Scientist: The target is calmodulin-like protein 5 from Petromyzontidae: MAQKTKEETLLDLFKAIDTDNSGTLTAKEILAVLNNPNLKSPKKHTLKEVEALVASIDTSGDGKVDFKEFLQVFKSHM

The starting antibody Fv, numbered sequentially along each chain: VH: QVQLQESGAEVMKPGASVKISCKATGYSFTYYDIEWMKQRPGGGLEYIGEIYPGSGRTYYNEKFKGKATFTADTSSNTAYMQLSSLTSEDSAVYYCARISWALDYWGQGTTLTVSS VL: DIELTQSPATLSVTPGDSVSLSCRASQSVDDELHWYQQKSHEPPRLLIKYFDDLESGIPSRFSGSGSGTDFTLSINSVETEDFGMYFCGQLKTRTITFGGGTKLEIK

The predicted pose of the binder on its target:
Amino acid sequence: MAQKTKEETLLDLFKAIDTDNSGTLTAKEILAVLNNPNLKSPKKHTLKEVEALVASIDTSGDGKVDFKEFLQVFKSHM
Amino acid sequence: QVQLQESGAEVMKPGASVKISCKATGYSFTYYDIEWMKQRPGGGLEYIGEIYPGSGRTYYNEKFKGKATFTADTSSNTAYMQLSSLTSEDSAVYYCARISWALDYWGQGTTLTVSS
Amino acid sequence: DIELTQSPATLSVTPGDSVSLSCRASQSVDDELHWYQQKSHEPPRLLIKYFDDLESGIPSRFSGSGSGTDFTLSINSVETEDFGMYFCGQLKTRTITFGGGTKLEIK
Repeated sequence: MAQKTKEETLLDLFKAIDTDNSGTLTAKEILAVLNNPNLKSPKKHTLKEVEALVASIDTSGDGKVDFKEFLQVFKSHM
Repeated sequence: QVQLQESGAEVMKPGASVKISCKATGYSFTYYDIEWMKQRPGGGLEYIGEIYPGSGRTYYNEKFKGKATFTADTSSNTAYMQLSSLTSEDSAVYYCARISWALDYWGQGTTLTVSS
Repeated sequence: DIELTQSPATLSVTPGDSVSLSCRASQSVDDELHWYQQKSHEPPRLLIKYFDDLESGIPSRFSGSGSGTDFTLSINSVETEDFGMYFCGQLKTRTITFGGGTKLEIK
């Protein structure tokens, strides 16, 4: 049985939050994902850490994050 | 599994427009940006821009604004790039690629020849 | 735009040799430096992401190192299927940029 990649796991998570199929998440939804106890190592993220990271990666400036940007949140802070 | 299939080679006259397609299979098309690249003889790769099919958001390298236009059709899992006002400088191989952590899957390339 | 300068332009080697390819950025790209292989008449293929993370299915004779502005792709004991072009690409900026490439050819 093939093990899911980190990318595939993160996509499943992104899709679970993206219930309206817009393809994007808000910064608040991303914070909730990062602190989900079932899906991550036990390191907890603070709101300030996540807001700063999201602000640095949200190149469109509309407060919405696509999956590529979401992956960047998990690259270094996991 | 993941595959990007581009449309076939094109021979065009100066001043015309062309539309290159990139059909995606084997993954969730709407959640991954499609990046477009140009490769001229001599081998250099140039970034044209991207489209996020889920929202339709686009970004263009300033050099290609007004030259390239991106669309995506989520019902057919196909991204498109239109090149307008063709000149001999547009003769190249054009690639689409999916981006995740990096450009992990590339189309086979579409050769465009613009000649009078 | 961030300029990537690859050197040397051409490496001529015999199978079994070990080689290193250089990519230098005009400003820091942090860890957002990726390596691609392109064989004749083929599209590029991702080899290494984030300068040192080997893509699945890529042989372990490939490795990457570096940081910030100076990056190296190493091939330990070159095999005949390794000949072709190698590009570095950076994803730190919204406008992606690539190096000019290094051609790895048989001596």

Colleague: All structures and binding outcomes here are computed, not measured.

Scientist: Heavy S28 hydrogen-bonds to target K15, while heavy Y52 lies against target G23 and D66 and bonds to the G23 and F67 backbone. Does a variant with S to G at position 28 and Y to P at 52 at least match the start?

Colleague: No, it is predicted to fall far short, with no reliable pose. Both mutations remove hydrogen-bonding groups, so either could be responsible.

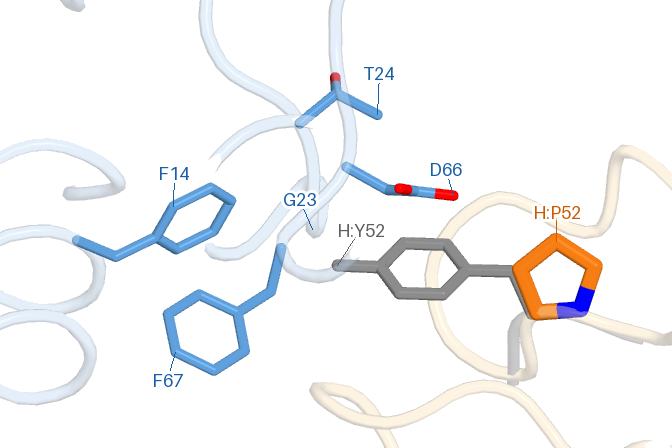
Y to P at heavy position 52 near target G23, D66 and F67, with the old side chain gray, the new orange and the target blue. Only one of the repeated predictions is pictured each time, with dashes for its possible hydrogen bonds; a bond that most other predictions lack is treated as absent in the text.

Scientist: Light Y50 touches target K75, and light R94 hydrogen-bonds to target T59. Does Y to F at 50 and R to K at 94, plus Y to R at heavy 52, improve binding?

Colleague: No, predicted binding is much worse, and the placement is uncertain. Losing the heavy 52 ring again is suspect, but isn't tested alone.

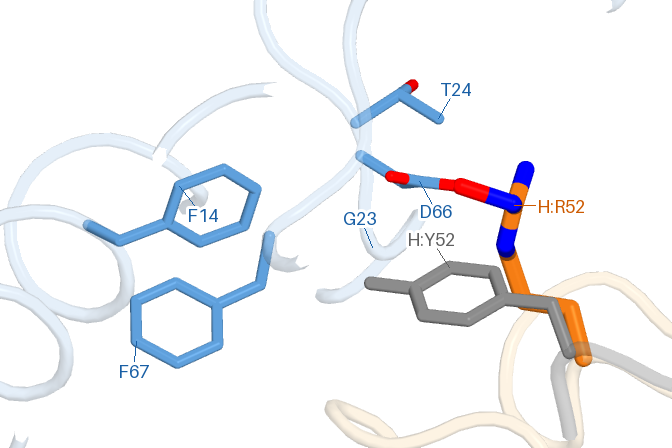
Y to R at heavy position 52, with target G23, D66 and F67.

Scientist: Heavy R98 forms a salt bridge with target E7. Does R to Y there help or spoil binding?

Colleague: It spoils predicted binding. Tyrosine makes no lasting target contact, and heavy Y32 and I99 lose some packing, despite new polar contacts elsewhere. Target E7 probably needs a positive partner, especially with acidic heavy D104 nearby.

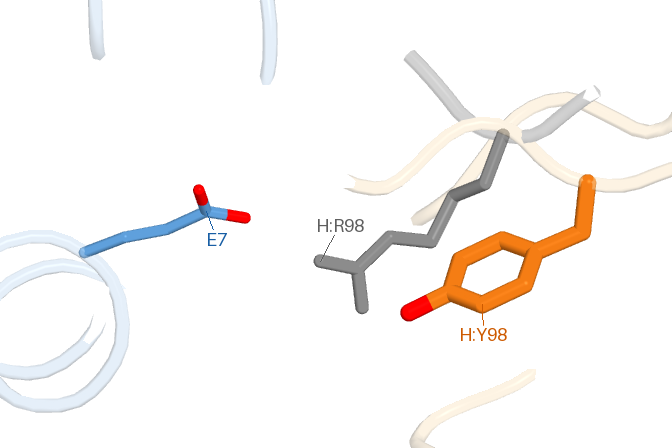
R to Y at heavy position 98, with target E7.

Scientist: Heavy Y31 nestles against target L11, F14, K15, D18 and G23, hydrogen-bonding to D18. Does Y to N at position 31 weaken the binder?

Colleague: Yes, greatly, in the prediction, and no dependable pose emerges. Small, polar asparagine probably cannot cover this partly hydrophobic patch as tyrosine does.

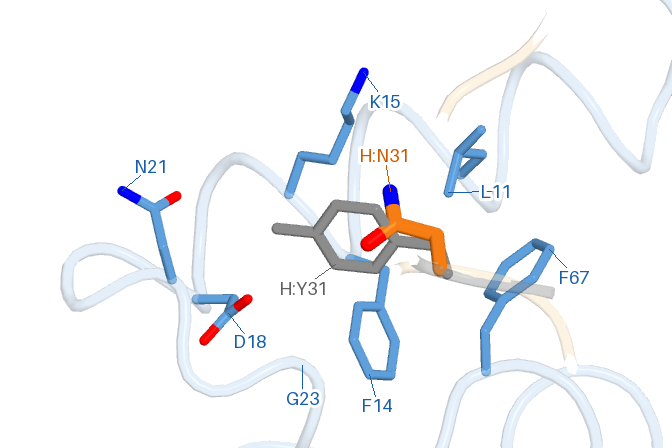
Y to N at heavy position 31, overlaid on the baseline pose beside target L11, F14, K15 and D18.

Scientist: Heavy S100 only grazes target E7, K68 and L71. Does S to E there, with Y to F at light 50 beside target K75, hold up against the baseline?

Colleague: No, it is expected to do far worse, and its position is unresolved. Glutamate might repel target E7, though the lost tyrosine hydroxyl could also matter.

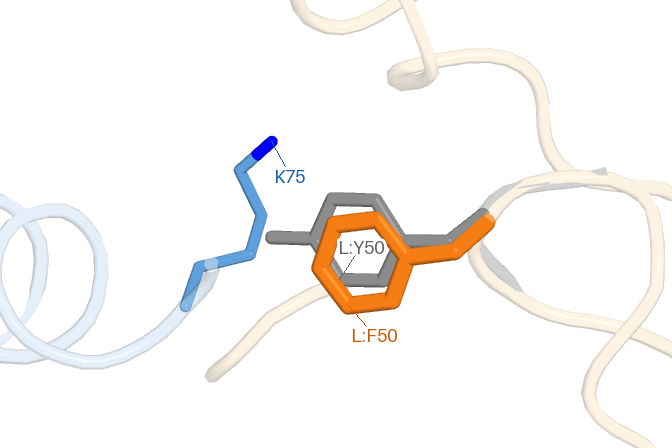
Y to F at light position 50, overlaid on the baseline pose beside target K75.

Scientist: Heavy W101 rests against target L10, L71 and K75. Does W to D there, with Y to W at heavy 31 and S to N at heavy 100, improve binding?

Colleague: No, computed binding drops sharply, leaving no trustworthy pose. Aspartate is a poor partner for leucines, and tryptophan may crowd position 31, but their effects can't be separated.

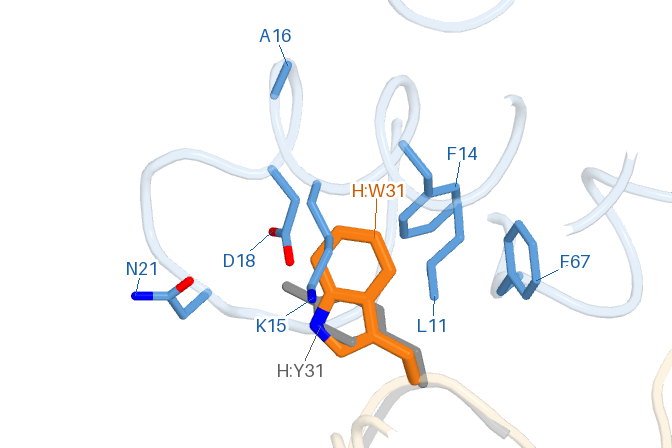
Y to W at heavy position 31, overlaid on the baseline pose beside target L11, F14 and K15.

Scientist: Heavy Y32 hydrogen-bonds to target E7 and contacts L11 and F67; light D31 pairs with target K75. Do Y to V at heavy 32, D to L at light 31 and S to A at heavy 28 help or hurt?

Colleague: They hurt badly in the prediction, and the complex is poorly defined. Each removes a polar partner for a charged target residue, which plausibly adds up.

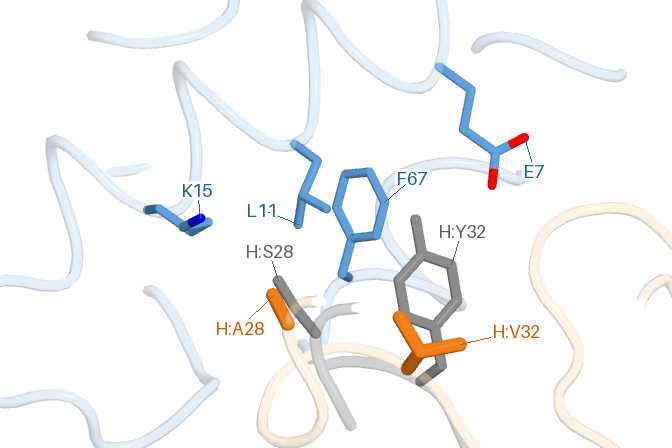
Y to V at heavy position 32 and S to A at 28, with target E7, L11, K15 and F67.

Scientist: Heavy D33 sits near target D66, another acid. Is the binder weaker with D to P there, alongside S to V at heavy 28 and Y to V at heavy 32?

Colleague: Yes, it is modelled as far weaker, without a credible pose. Any relief of repulsion may be outweighed by losing the ring at 32 or by proline distorting the loop.

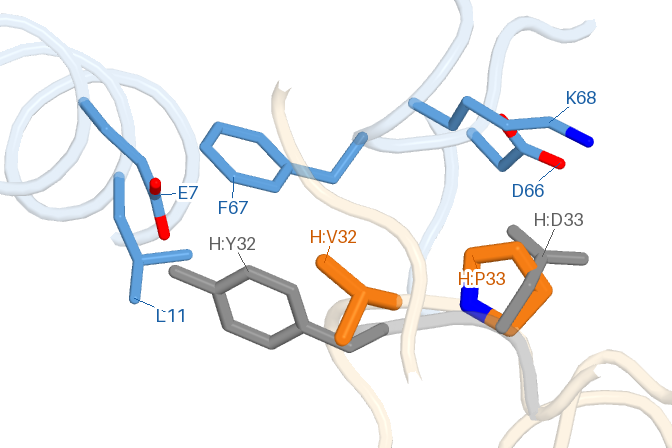
Y to V at heavy position 32 and D to P at 33, overlaid on the baseline pose beside target E7, D66 and F67.

Scientist: Heavy I99 leans on target K68. Does I to E there, with Y to L at heavy 31, equal the baseline?

Colleague: No, it falls far below in the prediction, with no clear docking position. Glutamate could in principle pair with lysine, but every replacement of heavy Y31 has accompanied a steep loss, suggesting a specific fit for tyrosine.

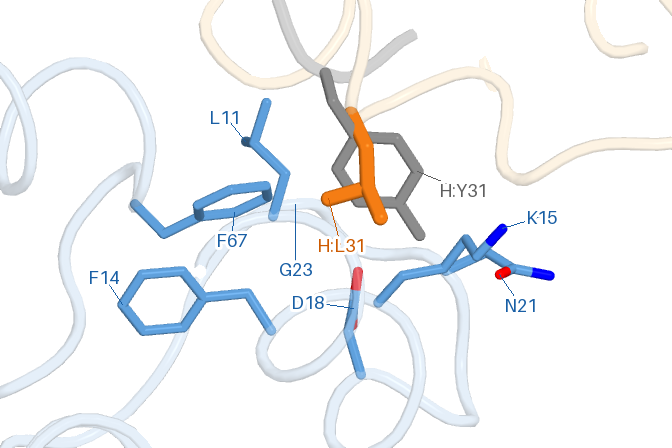
Y to L at heavy position 31, with target L11, F14, K15 and D18.

Scientist: Heavy G54 just brushes target S22. Does G to R there improve binding, together with S to D at heavy 28, by target K15, and R to K at light 94, by target T59?

Colleague: Yes, predicted binding improves, and this becomes the baseline. Heavy D28 forms a salt bridge with target K15. Heavy R54 reaches target G23 and hydrogen-bonds to N21, including its backbone. Light K94 stays against target T59, bonding to its backbone. Charge pairing and longer reach probably help, though no mutation earns the credit alone.

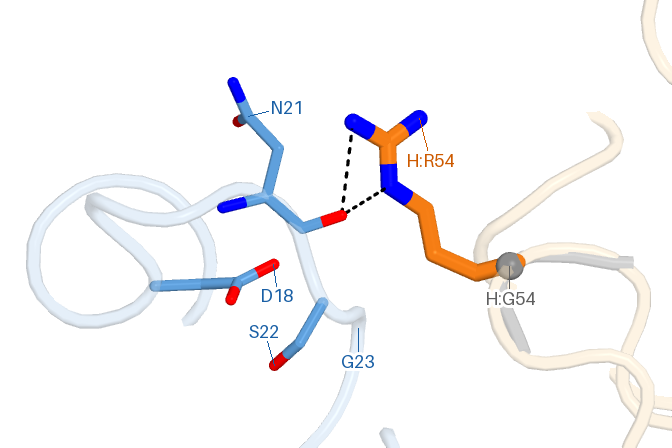
G to R at heavy position 54, with target N21, S22 and G23.

Scientist: Heavy S55 skims target S22 and T24. Does S to L there, with S to V at heavy 100 and Y to E at light 50, tend to improve or spoil binding?

Colleague: It tends to spoil predicted binding. Heavy L55 stays marginal, heavy V100 meets target E7, and light E50 and E32 form salt bridges with target K75. However, heavy R98 loses its bridge to target E7, and heavy Y31 its bond to target D18. Those losses may outweigh the gains.

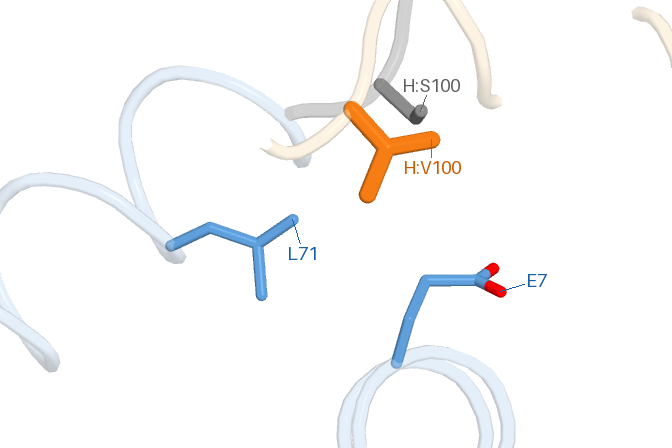
S to V at heavy position 100, with target E7 and L71.

Scientist: Heavy D33 still faces the like charge of target D66. Does D to N at position 33 weaken binding?

Colleague: No, it is predicted to strengthen it, and N33 joins the baseline. Asparagine hydrogen-bonds to target D66. It keeps nearly the same shape, so turning repulsion into attraction is the likely explanation.

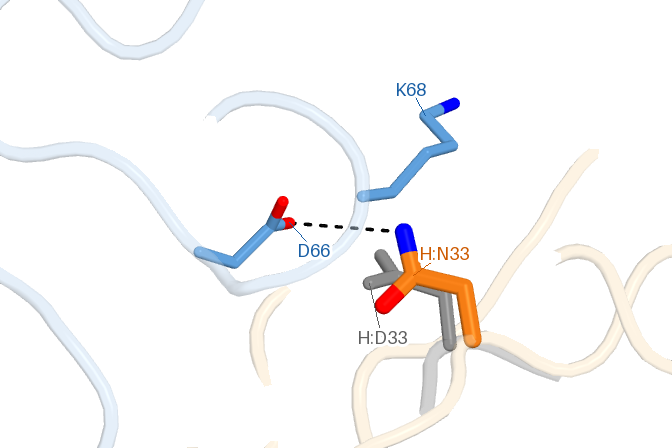
D to N at heavy position 33, with target D66 and K68.

Scientist: Light K94 touches target T59 near positively charged K68. Does K to Q there, with Y to K at heavy 32, by target E7, and S to N at heavy 55, match the baseline?

Colleague: No, it is predicted to fall well short, with no convincing pose. Lysine could complement target E7, but probably cannot replace a ring against target L11 and F67. The other mutations may contribute.

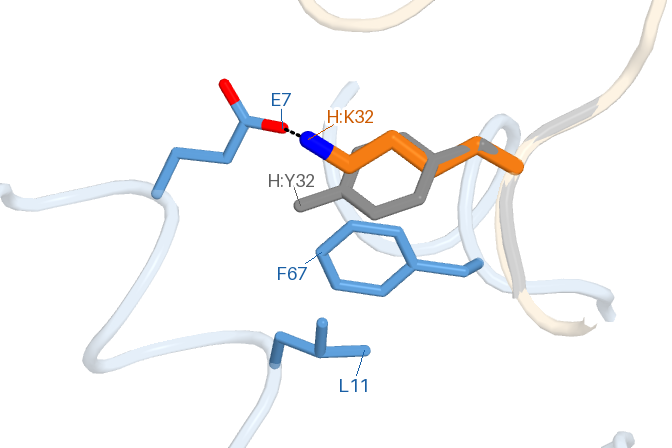
Y to K at heavy position 32, with target E7, L11 and F67.

Scientist: Heavy T30 has no persistent target contact, and heavy S55 hardly reaches target S22. Does T to A at 30 with S to T at 55 improve binding?

Colleague: Yes, modelled binding improves, and both enter the baseline. A30 remains uninvolved, and T55 only grazes target S22 and T24. Heavy R54 regains a hydrogen bond to target N21, while heavy Y31 loses its bond to target D18. These contacts don't clearly explain the gain.

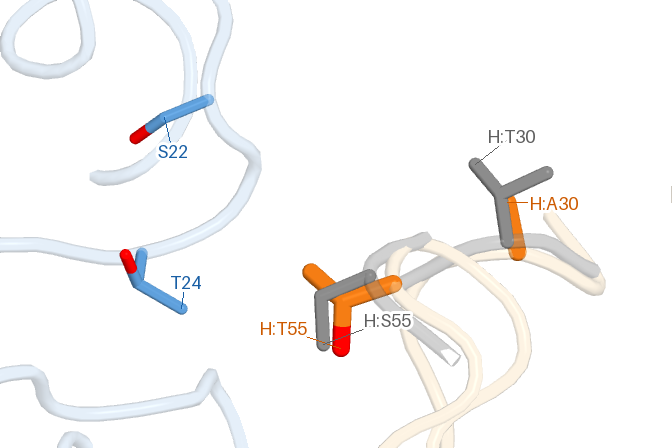
S to T at heavy position 55 and T to A at 30, with target S22 and T24.

Scientist: Heavy Y52 lies against target G23 and D66, bonding to the G23 backbone, and heavy S100 now touches target E7. Do Y to Q at 52 and S to I at 100 help or spoil binding?

Colleague: They spoil predicted binding severely. Q52 keeps only target D66, while I100 still touches target E7. Despite small gains elsewhere, heavy N33, R54 and R98 lose bonds to target D66, N21 and E7, respectively. The ring may organize its neighbours, and bulk at 100 may disturb R98, as valine also hinted.

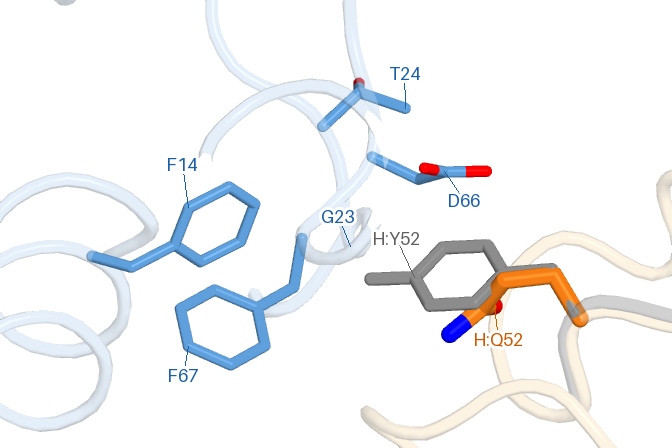
Y to Q at heavy position 52, with target G23, D66 and F67.

Scientist: Which design is best overall, and what does this target want?

Colleague: The best carries heavy D28, A30, N33, R54 and T55, plus light K94: VH: QVQLQESGAEVMKPGASVKISCKATGYDFAYYNIEWMKQRPGGGLEYIGEIYPRTGRTYYNEKFKGKATFTADTSSNTAYMQLSSLTSEDSAVYYCARISWALDYWGQGTTLTVSS VL: DIELTQSPATLSVTPGDSVSLSCRASQSVDDELHWYQQKSHEPPRLLIKYFDDLESGIPSRFSGSGSGTDFTLSINSVETEDFGMYFCGQLKTKTITFGGGTKLEIK

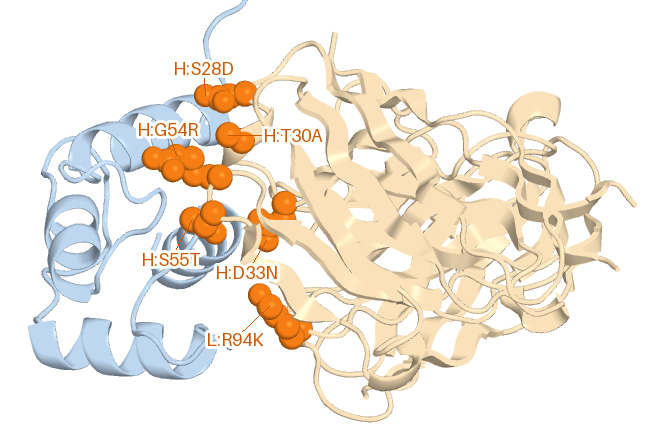
The final complex, with the target pale blue, the binder pale orange and side chains differing from the start as orange spheres.

Colleague: It is predicted to bind far better than the start, with moderate confidence in the interface.

The predictions favor keeping an aromatic core: heavy Y31 against target L11 and F14, heavy Y32 against target E7, L11 and F67, heavy Y52 against target G23 and D66, and heavy W101 against target L10 and L71. Only Y31 is tested alone.

Around that core, they favor complementary charges. Heavy R98 pairs with target E7, and heavy R57 with target D62, D66 and E69. Heavy D28, heavy E50 and light D31 meet target K15, K68 and K75, respectively, while light K94 pairs with target E69. Neutral heavy N33 suits target D66, and long, polar heavy R54 reaches target N21.

They argue against replacing the core rings, placing an acid at heavy 33, removing the charge at heavy 98 and, more tentatively, enlarging heavy S100.